# Substitutions in a nanobody designed against a DUF669 protein

The target is a DUF669 domain-containing protein from Macrococcus.

Target sequence: MFKFDANNTGFETIEPGEYEVYMNNYTLKQSSTGKDMVVANYTIRPDVEQPAKNQEIRFDNFVVTEKALWRFNSYAKAIGTPDGHDFGDAKGWAQAMLGRAVRVKTSLNDKGYAQVDGFKQTKYPDFAIEPEIKKEVPQTNPFAQATGPIDISDDSMPF

Starting nanobody, numbered sequentially along the chain: QVQLVESGGGLVQAGGSLRLSCAASRSIFGILSMGWYRQAPGKQRELVADIFSDGSALYADSVKGRFTIARDNAKNTAYLQMNSLKPEDTAVYYCNARIGGRRLLILWGQGTQVTVSS

Structure prediction before any mutation:
């Protein structure tokens, strides 16, 4: 006799909690009302003892509006940005956040995916682990090694 | 494999200056920023300065006006000029490079000790 086990459906979620992460990429878009927007994805750091290592938290939106500026500022504070620093624009902000260790608080959205509720200073600032992307291509052409830079990263993250 | 090599640390009297260097072992496409973090005993590693590919720079409040970050793209090298050094600046200073692409790549140096005596 087979009993139904709701806990063994093959679906895996990132349980609500706090996680040590880094932004692994971003996309610049405009909202439907023409506001600048950053869409960020995060990797849960594998170099910290925590659940869900290497899983992603995806599609975190940062819309440039007065109402939403607190999210940009909260993240910037969490990475140690000096008060009054001018990132210039949403791209400058995203470039500054990209790849920096940060701690996030998460919940589940209505579809059961993790969403980011807040940003905190990392408890593990020794961020020495390489992201999984683009490590493999730095020396695919011996002549490029001899005469020019190596590309150790690939294209921008796809969307 | 690419490495970051730091130099320029040492012992200096308060009010003195040091210049740290960080060189990539070879040229790298897609460097978003190069910068410095520091860690004093018993404290978290903190951002000191970071310089983006367009030359704009970000500084911690504690070093603003005293430290200047610059980069030489031709040499794949970042420099941190540290002036008016204080005992509170004593730490291991780590170079960092952030490289964009399909995914972020982060490189760290081994660290160089800076000690500021009173």
């Amino acid at each position: 006799m087979f009993k139904f086990d709701a806990n063994n459906t093959g679906f895996e979620t990132i349980e609500p909690g706090e996680y040590e992460v880094y932004m692994n990429n971003y996309t610049l878009k405009q909202s439907s009302t023409g506001k600048d927007m950053v869409v960020a994805n995060y990797t849960i750091r594998p170099d910290v003892e925590q659940p869900a290592k290497n899983q992603e938290i995806r599609f975190d939106n940062f819309v440039v509006t007065e109402k939403a500026l607190w999210r940009f500022n909260s993240y910037a504070k969490a990475i140690g940005t000096p008060d009054g620093h001018d990132f210039g624009d949403a791209k400058g902000w995203a470039q500054a956040m990209l790849g920096r260790a940060v701690r996030v608080k998460t919940s589940l959205n209505d579809k059961g995916y993790a969403q980011v509720d807040g940003f905190k200073q990392t408890k593990y600032p020794d961020f020495a682990i390489e992201p999984e992307i683009k490590k493999e291509v730095p020396q695919t052409n011996p002549f490029a090694q001899a005469t020019g830079p190596i590309d150790i990263s690939d294209d921008s993250m796809p969307f | 494999q690419v490495q970051l090599v730091e130099s320029g640390g040492g012992l200096v009297q308060a009010g003195g200056s040091l210049r740290l260097s960080c060189a990539a072992s070879r040229s790298i496409f897609g460097i978003l920023s190069m910068g410095w973090y520091r860690q004093a005993p018993g404290k978290q590693r903190e951002l000191v300065a970071d310089i983006f590919s367009d030359g704009s720079a970000l500084y911690a409040d504690s070093v603003k006006g005293r430290f200047t970050i610059a980069r030489d793209n031709a040499k794949n090298t970042a420099y941190l000029q540290m002036n008016s050094l204080k005992p509170e600046d004593t730490a291991v200073y780590y170079c960092n490079a952030r490289i964009g692409g399909r995914r972020l790549l982060i490189l760290w140096g081994q660290g160089t000790q800076v000690t500021v005596s009173s």

Every structure and effect described here is computed rather than measured.

## 1. Ile106Val

In the binder's CDR3, Ile106 rests against target Gly99. With Ile106Val, predicted binding improves greatly, and the variant becomes the running best. Valine keeps that contact, adds target Phe127, Ala128 and Ile129, and forms a backbone hydrogen bond with Ile129. The shorter side chain probably lets the two backbones approach and pair.

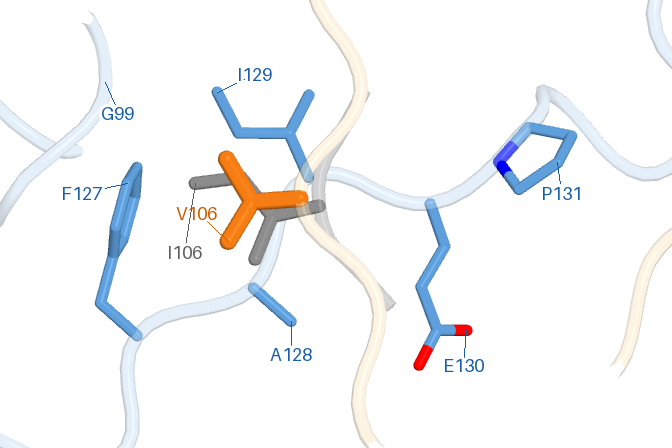
Ile106Val beside target Gly99 and Phe127 to Pro131, with the old side chain gray, the new one orange and target residues blue. Dashes in these pictures mark polar contacts in a single prediction; the discussion ignores those that don't recur across predictions.

## 2. Leu104Asn/Leu107Glu

In CDR3, Leu104 touches target Tyr22, Leu98 and Ile129, and Leu107 touches target Glu130. Were the binder to take on both substitutions, the predicted result would be a large loss of binding. No reliable complex emerges. A polar amide in a hydrophobic patch could be responsible, as could a negative charge beside Glu130.

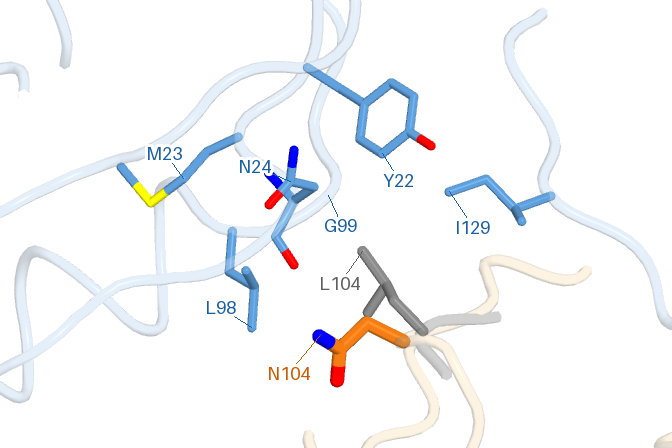
Leu104Asn, overlaid on the earlier pose, near target Tyr22, Leu98 and Ile129.

## 3. Leu105Asn

Leu105, in CDR3, lies against target Pro131 and Ile152. As long as Leu105Asn is included, the binder is expected to fall far short of the running best. Its placement becomes uncertain. Asparagine is similar in size to leucine, so polarity is the likely problem between these nonpolar neighbors.

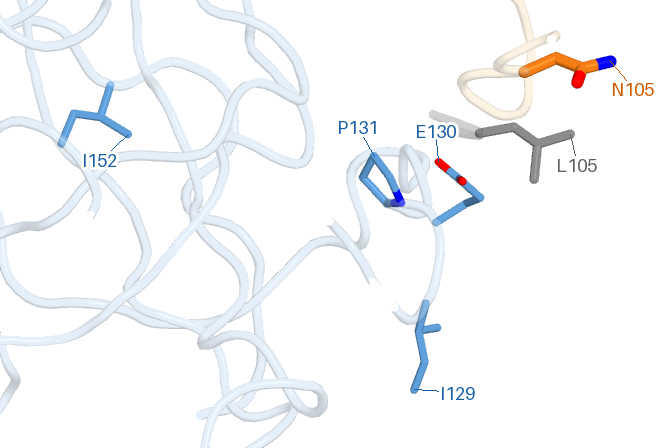
Leu105Asn near target Pro131 and Ile152.

## 4. Arg98Ser

CDR3 Arg98 hydrogen-bonds to the backbone of target Gln95, Ala96 and Leu98, and lies against target Arg100 despite their like charges. With serine here, modelled binding drops sharply, leaving no dependable pose. Serine is presumably too short to replace those bonds, which seem to outweigh any repulsion.

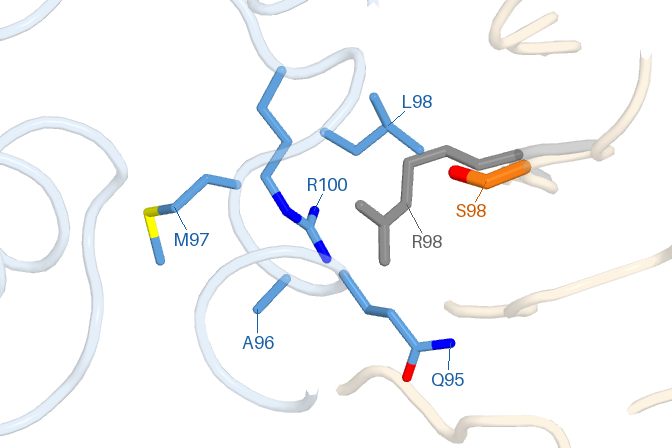
Arg98Ser, overlaid on the earlier pose, near target Gln95, Ala96, Leu98 and Arg100.

## 5. Gly100Leu/Arg103Lys

In CDR3, Gly100 has no persistent contact, while Arg103 hydrogen-bonds to the backbone of target Glu130. Predicted binding improves with this pair, which becomes the running best. Leu100 meets target Leu98, and Lys103 has no regular partner. The added hydrophobic contact is a plausible cause, although this variant cannot separate the two substitutions.

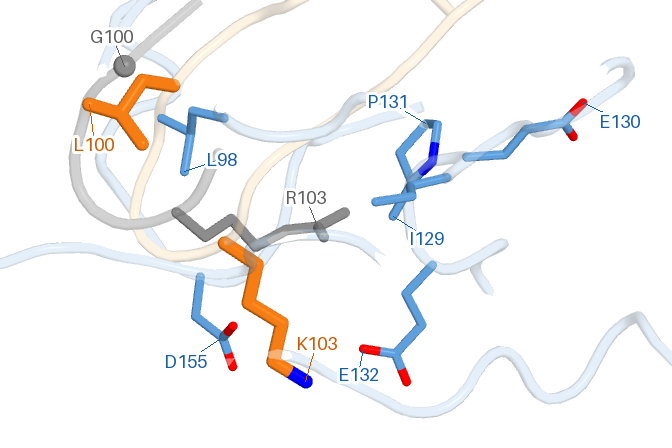
Gly100Leu and Arg103Lys near target Leu98 and Glu130.

## 6. Ser33Tyr/Leu100Phe/Leu105Val

CDR1 Ser33 grazes target Arg100, while the binder's Leu100 and Leu105 touch target Leu98 and Pro131, respectively. Making all three substitutions would cost much of the predicted binding. The complex is no longer well defined. Either aromatic ring might crowd the interface, or valine might fall short of Pro131.

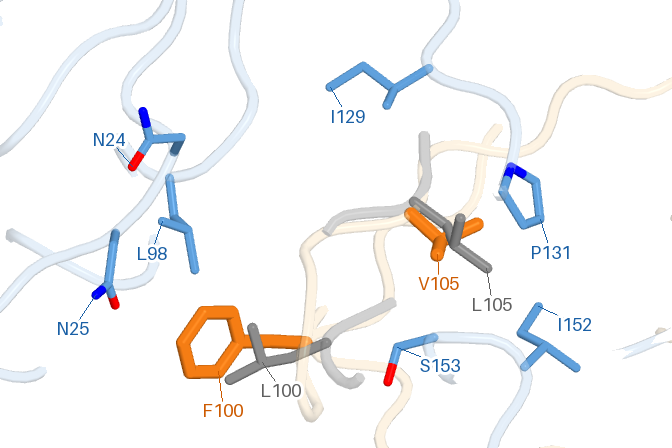
Leu100Phe and Leu105Val near target Leu98, Pro131 and Ile152.

## 7. Asp50Leu/Gly101Ala/Leu105Pro

CDR2 Asp50 forms a salt bridge with target Arg100. In CDR3, Gly101 brushes target Ser153 and Leu105 meets target Pro131. With these substitutions included, the binder is expected to trail the running best badly, and it finds no credible pose. Leucine cannot form the salt bridge and proline restricts the backbone, but no single cause is isolated.

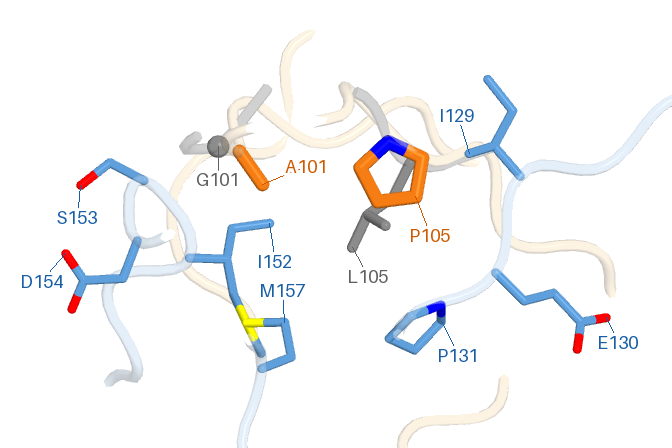
Gly101Ala and Leu105Pro, overlaid on the earlier pose, near target Pro131, Ile152 and Ser153.

## 8. Leu32Ile/Gly101Asn

CDR1 Leu32 only skims target Gln95 and Leu98, and Gly101 is similarly marginal at target Ser153. Modelled binding rises with this pair, giving a new running best. Ile32 settles against target Leu98, the binder's Leu104 gains target Asn24, and Asn101 makes no lasting contact. Isoleucine's branching may fit better, though asparagine could also help by shaping the loop.

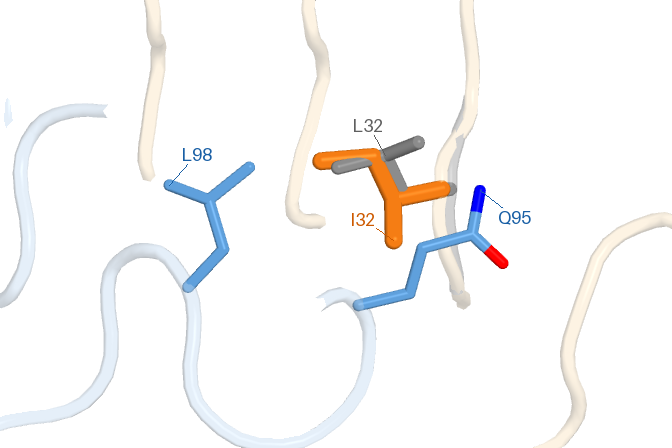
Leu32Ile beside target Gln95 and Leu98.

## 9. Phe29Ser/Leu58Met/Lys103Arg

CDR2 Leu58 touches target Pro82 and His85, whereas CDR1 Phe29 and CDR3 Lys103 have no consistent partners here. Predicted binding holds steady, so the running best stays. Met58 keeps both contacts, Ser29 makes none, Arg103 grazes target Glu132, and framework Lys64 reaches target Pro82. The substitutions appear either conservative or peripheral.

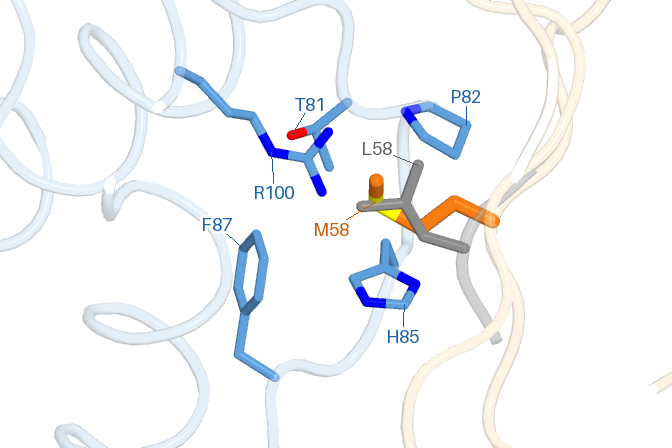
Leu58Met near target Pro82 and His85.

## 10. Arg102Gly/Lys103Arg

Neither CDR3 residue holds a steady contact in the running best. Were the binder to take on both substitutions, predicted binding would hardly change, and they are not kept. Gly102 stays free, and Arg103 only brushes target Glu130, Pro131 and Glu132. This part of the loop seems to contribute little in this background.

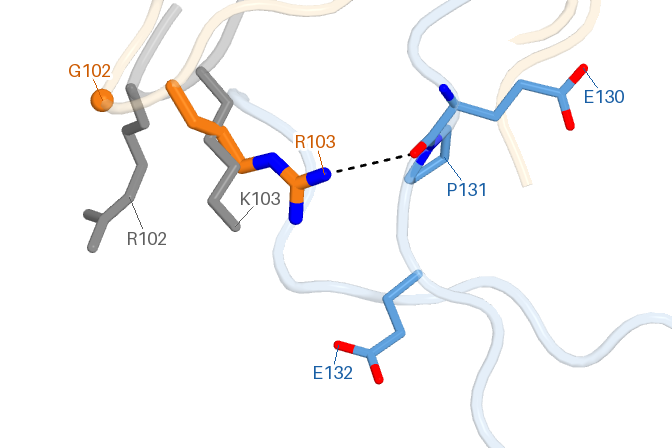
Arg102Gly and Lys103Arg near target Glu130, Pro131 and Glu132.

## 11. Leu58Met

This variant changes only the binder's Leu58, which sits against target Pro82 and His85. It is expected to track the running best closely and is set aside. Methionine preserves both contacts, although framework Asp61 loses target Pro82. Either hydrophobic side chain apparently covers this patch adequately.

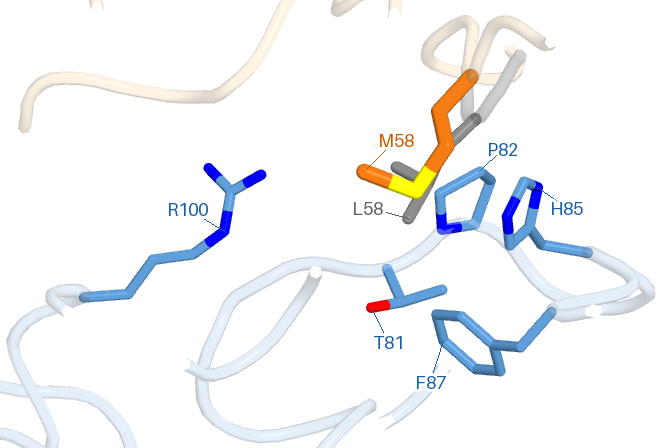
Leu58Met beside target Thr81, Pro82 and His85.

## 12. Lys103Arg

The binder's Lys103, which lacks a regular partner, reverts to arginine. Modelled binding stays about level, so lysine remains. Arg103 regains its hydrogen bond to the backbone of target Glu130, while the binder's Leu104 loses target Asn24. This near equivalence suggests that Gly100Leu supplied the gain in variant 5.

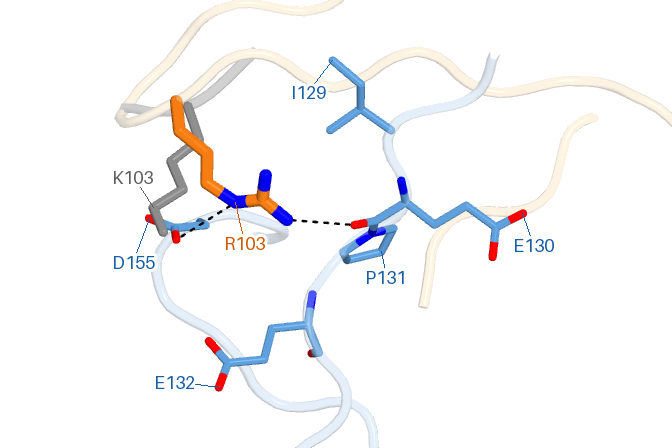
Lys103Arg near target Glu130 and Glu132.

## 13. Ile32Val/Arg98Trp

The binder's Ile32 touches target Leu98, and its Arg98 bonds to the backbone of target Gln95, Ala96 and Leu98. Predicted binding deteriorates severely with this pair, and no trustworthy pose remains. Tryptophan probably cannot reproduce arginine's spread of hydrogen bonds, though the smaller valine may share the blame.

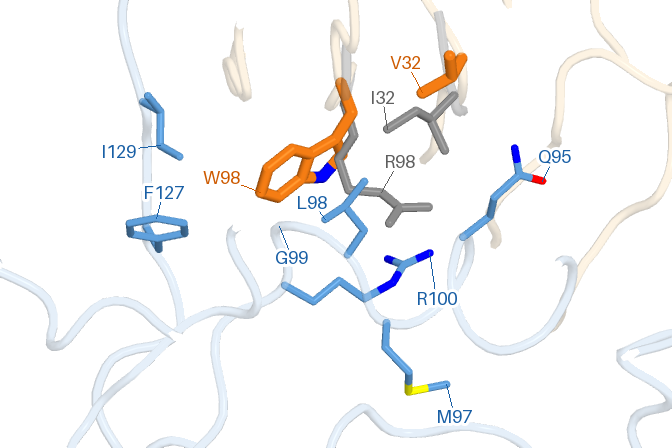
Ile32Val and Arg98Trp, overlaid on the earlier pose, near target Gln95, Leu98 and Arg100.

## 14. Ile32Leu/Tyr59His/Arg98Lys

The binder's Ile32 and Arg98 again start out contacting target Leu98, and CDR2 Tyr59 skims target Pro82. Adopting all three substitutions would bring a large predicted loss, with the binder's position unresolved. Leu32 was tolerated earlier, which points toward the other two. Lysine keeps the charge but lacks arginine's broad hydrogen-bonding head, making it the likelier cause.

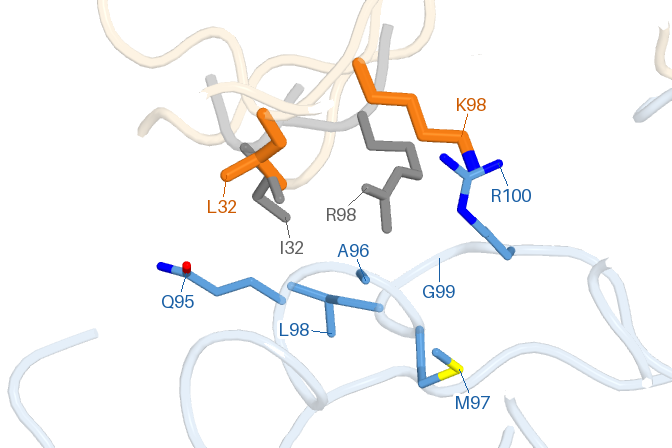
Ile32Leu and Arg98Lys near target Gln95, Ala96, Leu98 and Arg100.

## 15. Ile32Ala/Leu104Ala

The binder's Ile32 rests on target Leu98, and its Leu104 spans target Tyr22, Asn24, Leu98, Gly99 and Ile129. With both alanines, the binder is expected to do far worse than the running best. No convincing complex forms. Trimming both side chains probably strips away hydrophobic contact around target Leu98, though their shares are unknown.

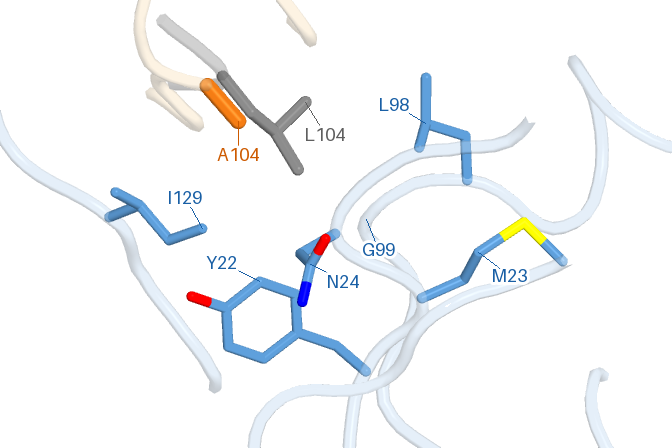
Leu104Ala, overlaid on the earlier pose, near target Tyr22, Leu98 and Ile129.

## 16. Tyr59Asp/Leu100Met/Leu105Phe

The binder's Tyr59 and Leu100 lightly touch target Pro82 and Leu98, respectively, while its Leu105 meets target Ile129 and Pro131. Modelled binding rises, and this variant becomes the running best. Phe105 contacts target Glu130, Pro131, Ile152 and Ser153, and Met100 sits more firmly on target Leu98. Asp59 remains marginal, and the binder's Leu104 loses target Asn24. Fuller hydrophobic packing is a reasonable explanation, but no substitution can be credited alone.

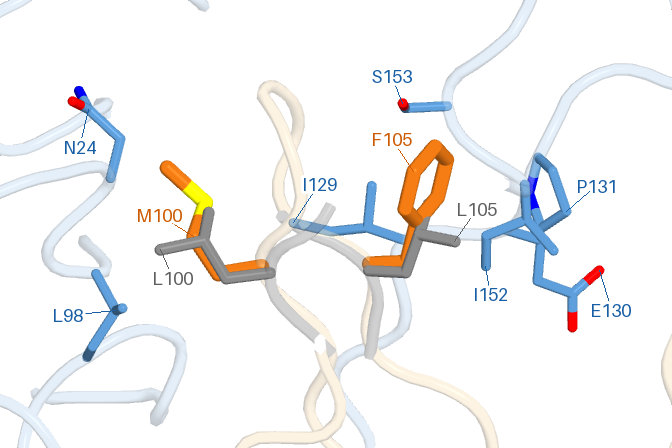
Leu100Met and Leu105Phe, with the old binder overlaid on the new pose, near target Leu98, Pro131 and Ile152.

## 17. Arg102Tyr/Leu104Pro

The binder's Arg102 now forms a salt bridge with target Asp151 and a hydrogen bond with Ser153. Its Leu104 touches target Tyr22, Gly99 and Ile129. With this pair, predicted binding falls steeply, and the pose becomes unreliable. Tyrosine gives up the charge pairing, while proline shortens a hydrophobic side chain and may distort the loop; either could account for the loss.

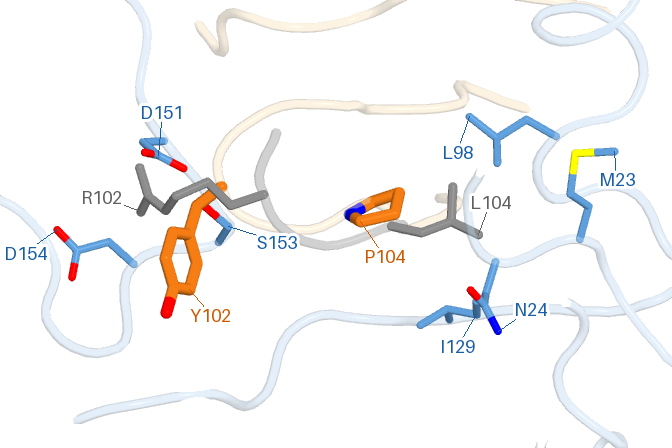
Arg102Tyr and Leu104Pro, overlaid on the earlier pose, near target Ile129, Asp151 and Ser153.

## The final design

Variant 16 is the overall best, with a confidently modelled interface and far better predicted binding than the start. Relative to the starting nanobody, it carries Leu32Ile/Tyr59Asp/Gly100Met/Gly101Asn/Arg103Lys/Leu105Phe/Ile106Val.

Final sequence: QVQLVESGGGLVQAGGSLRLSCAASRSIFGIISMGWYRQAPGKQRELVADIFSDGSALDADSVKGRFTIARDNAKNTAYLQMNSLKPEDTAVYYCNARIMNRKLFVLWGQGTQVTVSS

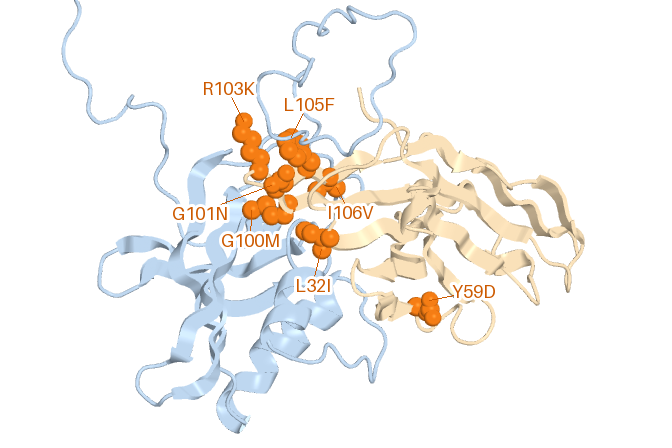
The final complex, with the target pale blue, the binder pale orange and the side chains that differ from the start as orange spheres.

## What the target wants from a binder

The predictions favor an interface centered on CDR3. Binder position 98 suits arginine, which bonds to the backbone of target Gln95, Ala96 and Leu98. Position 106 prefers valine to isoleucine, with its backbone paired to target Ile129. Position 105 calls for a sizeable hydrophobic residue, leucine or phenylalanine, against target Pro131 and Ile152. The better designs also keep Leu104 against target Tyr22 and Ile129, and cover target Leu98 with isoleucine at 32 and leucine or methionine at 100.

Around this core, the final model pairs the binder's Asp50 with target Arg100, and its Arg102 and Lys103 with target Asp151 and Asp155, although none of these salt bridges is shown to be essential. Leucine or methionine serves at 58, and lysine or arginine at 103.

The clearest substitutions to avoid are serine at 98 and asparagine at 105, each predicted to be very damaging alone. Other replacements at 98, valine or proline at 105, and replacements at 50 or 104 also warrant caution, though they appear only in combinations, all with large predicted losses.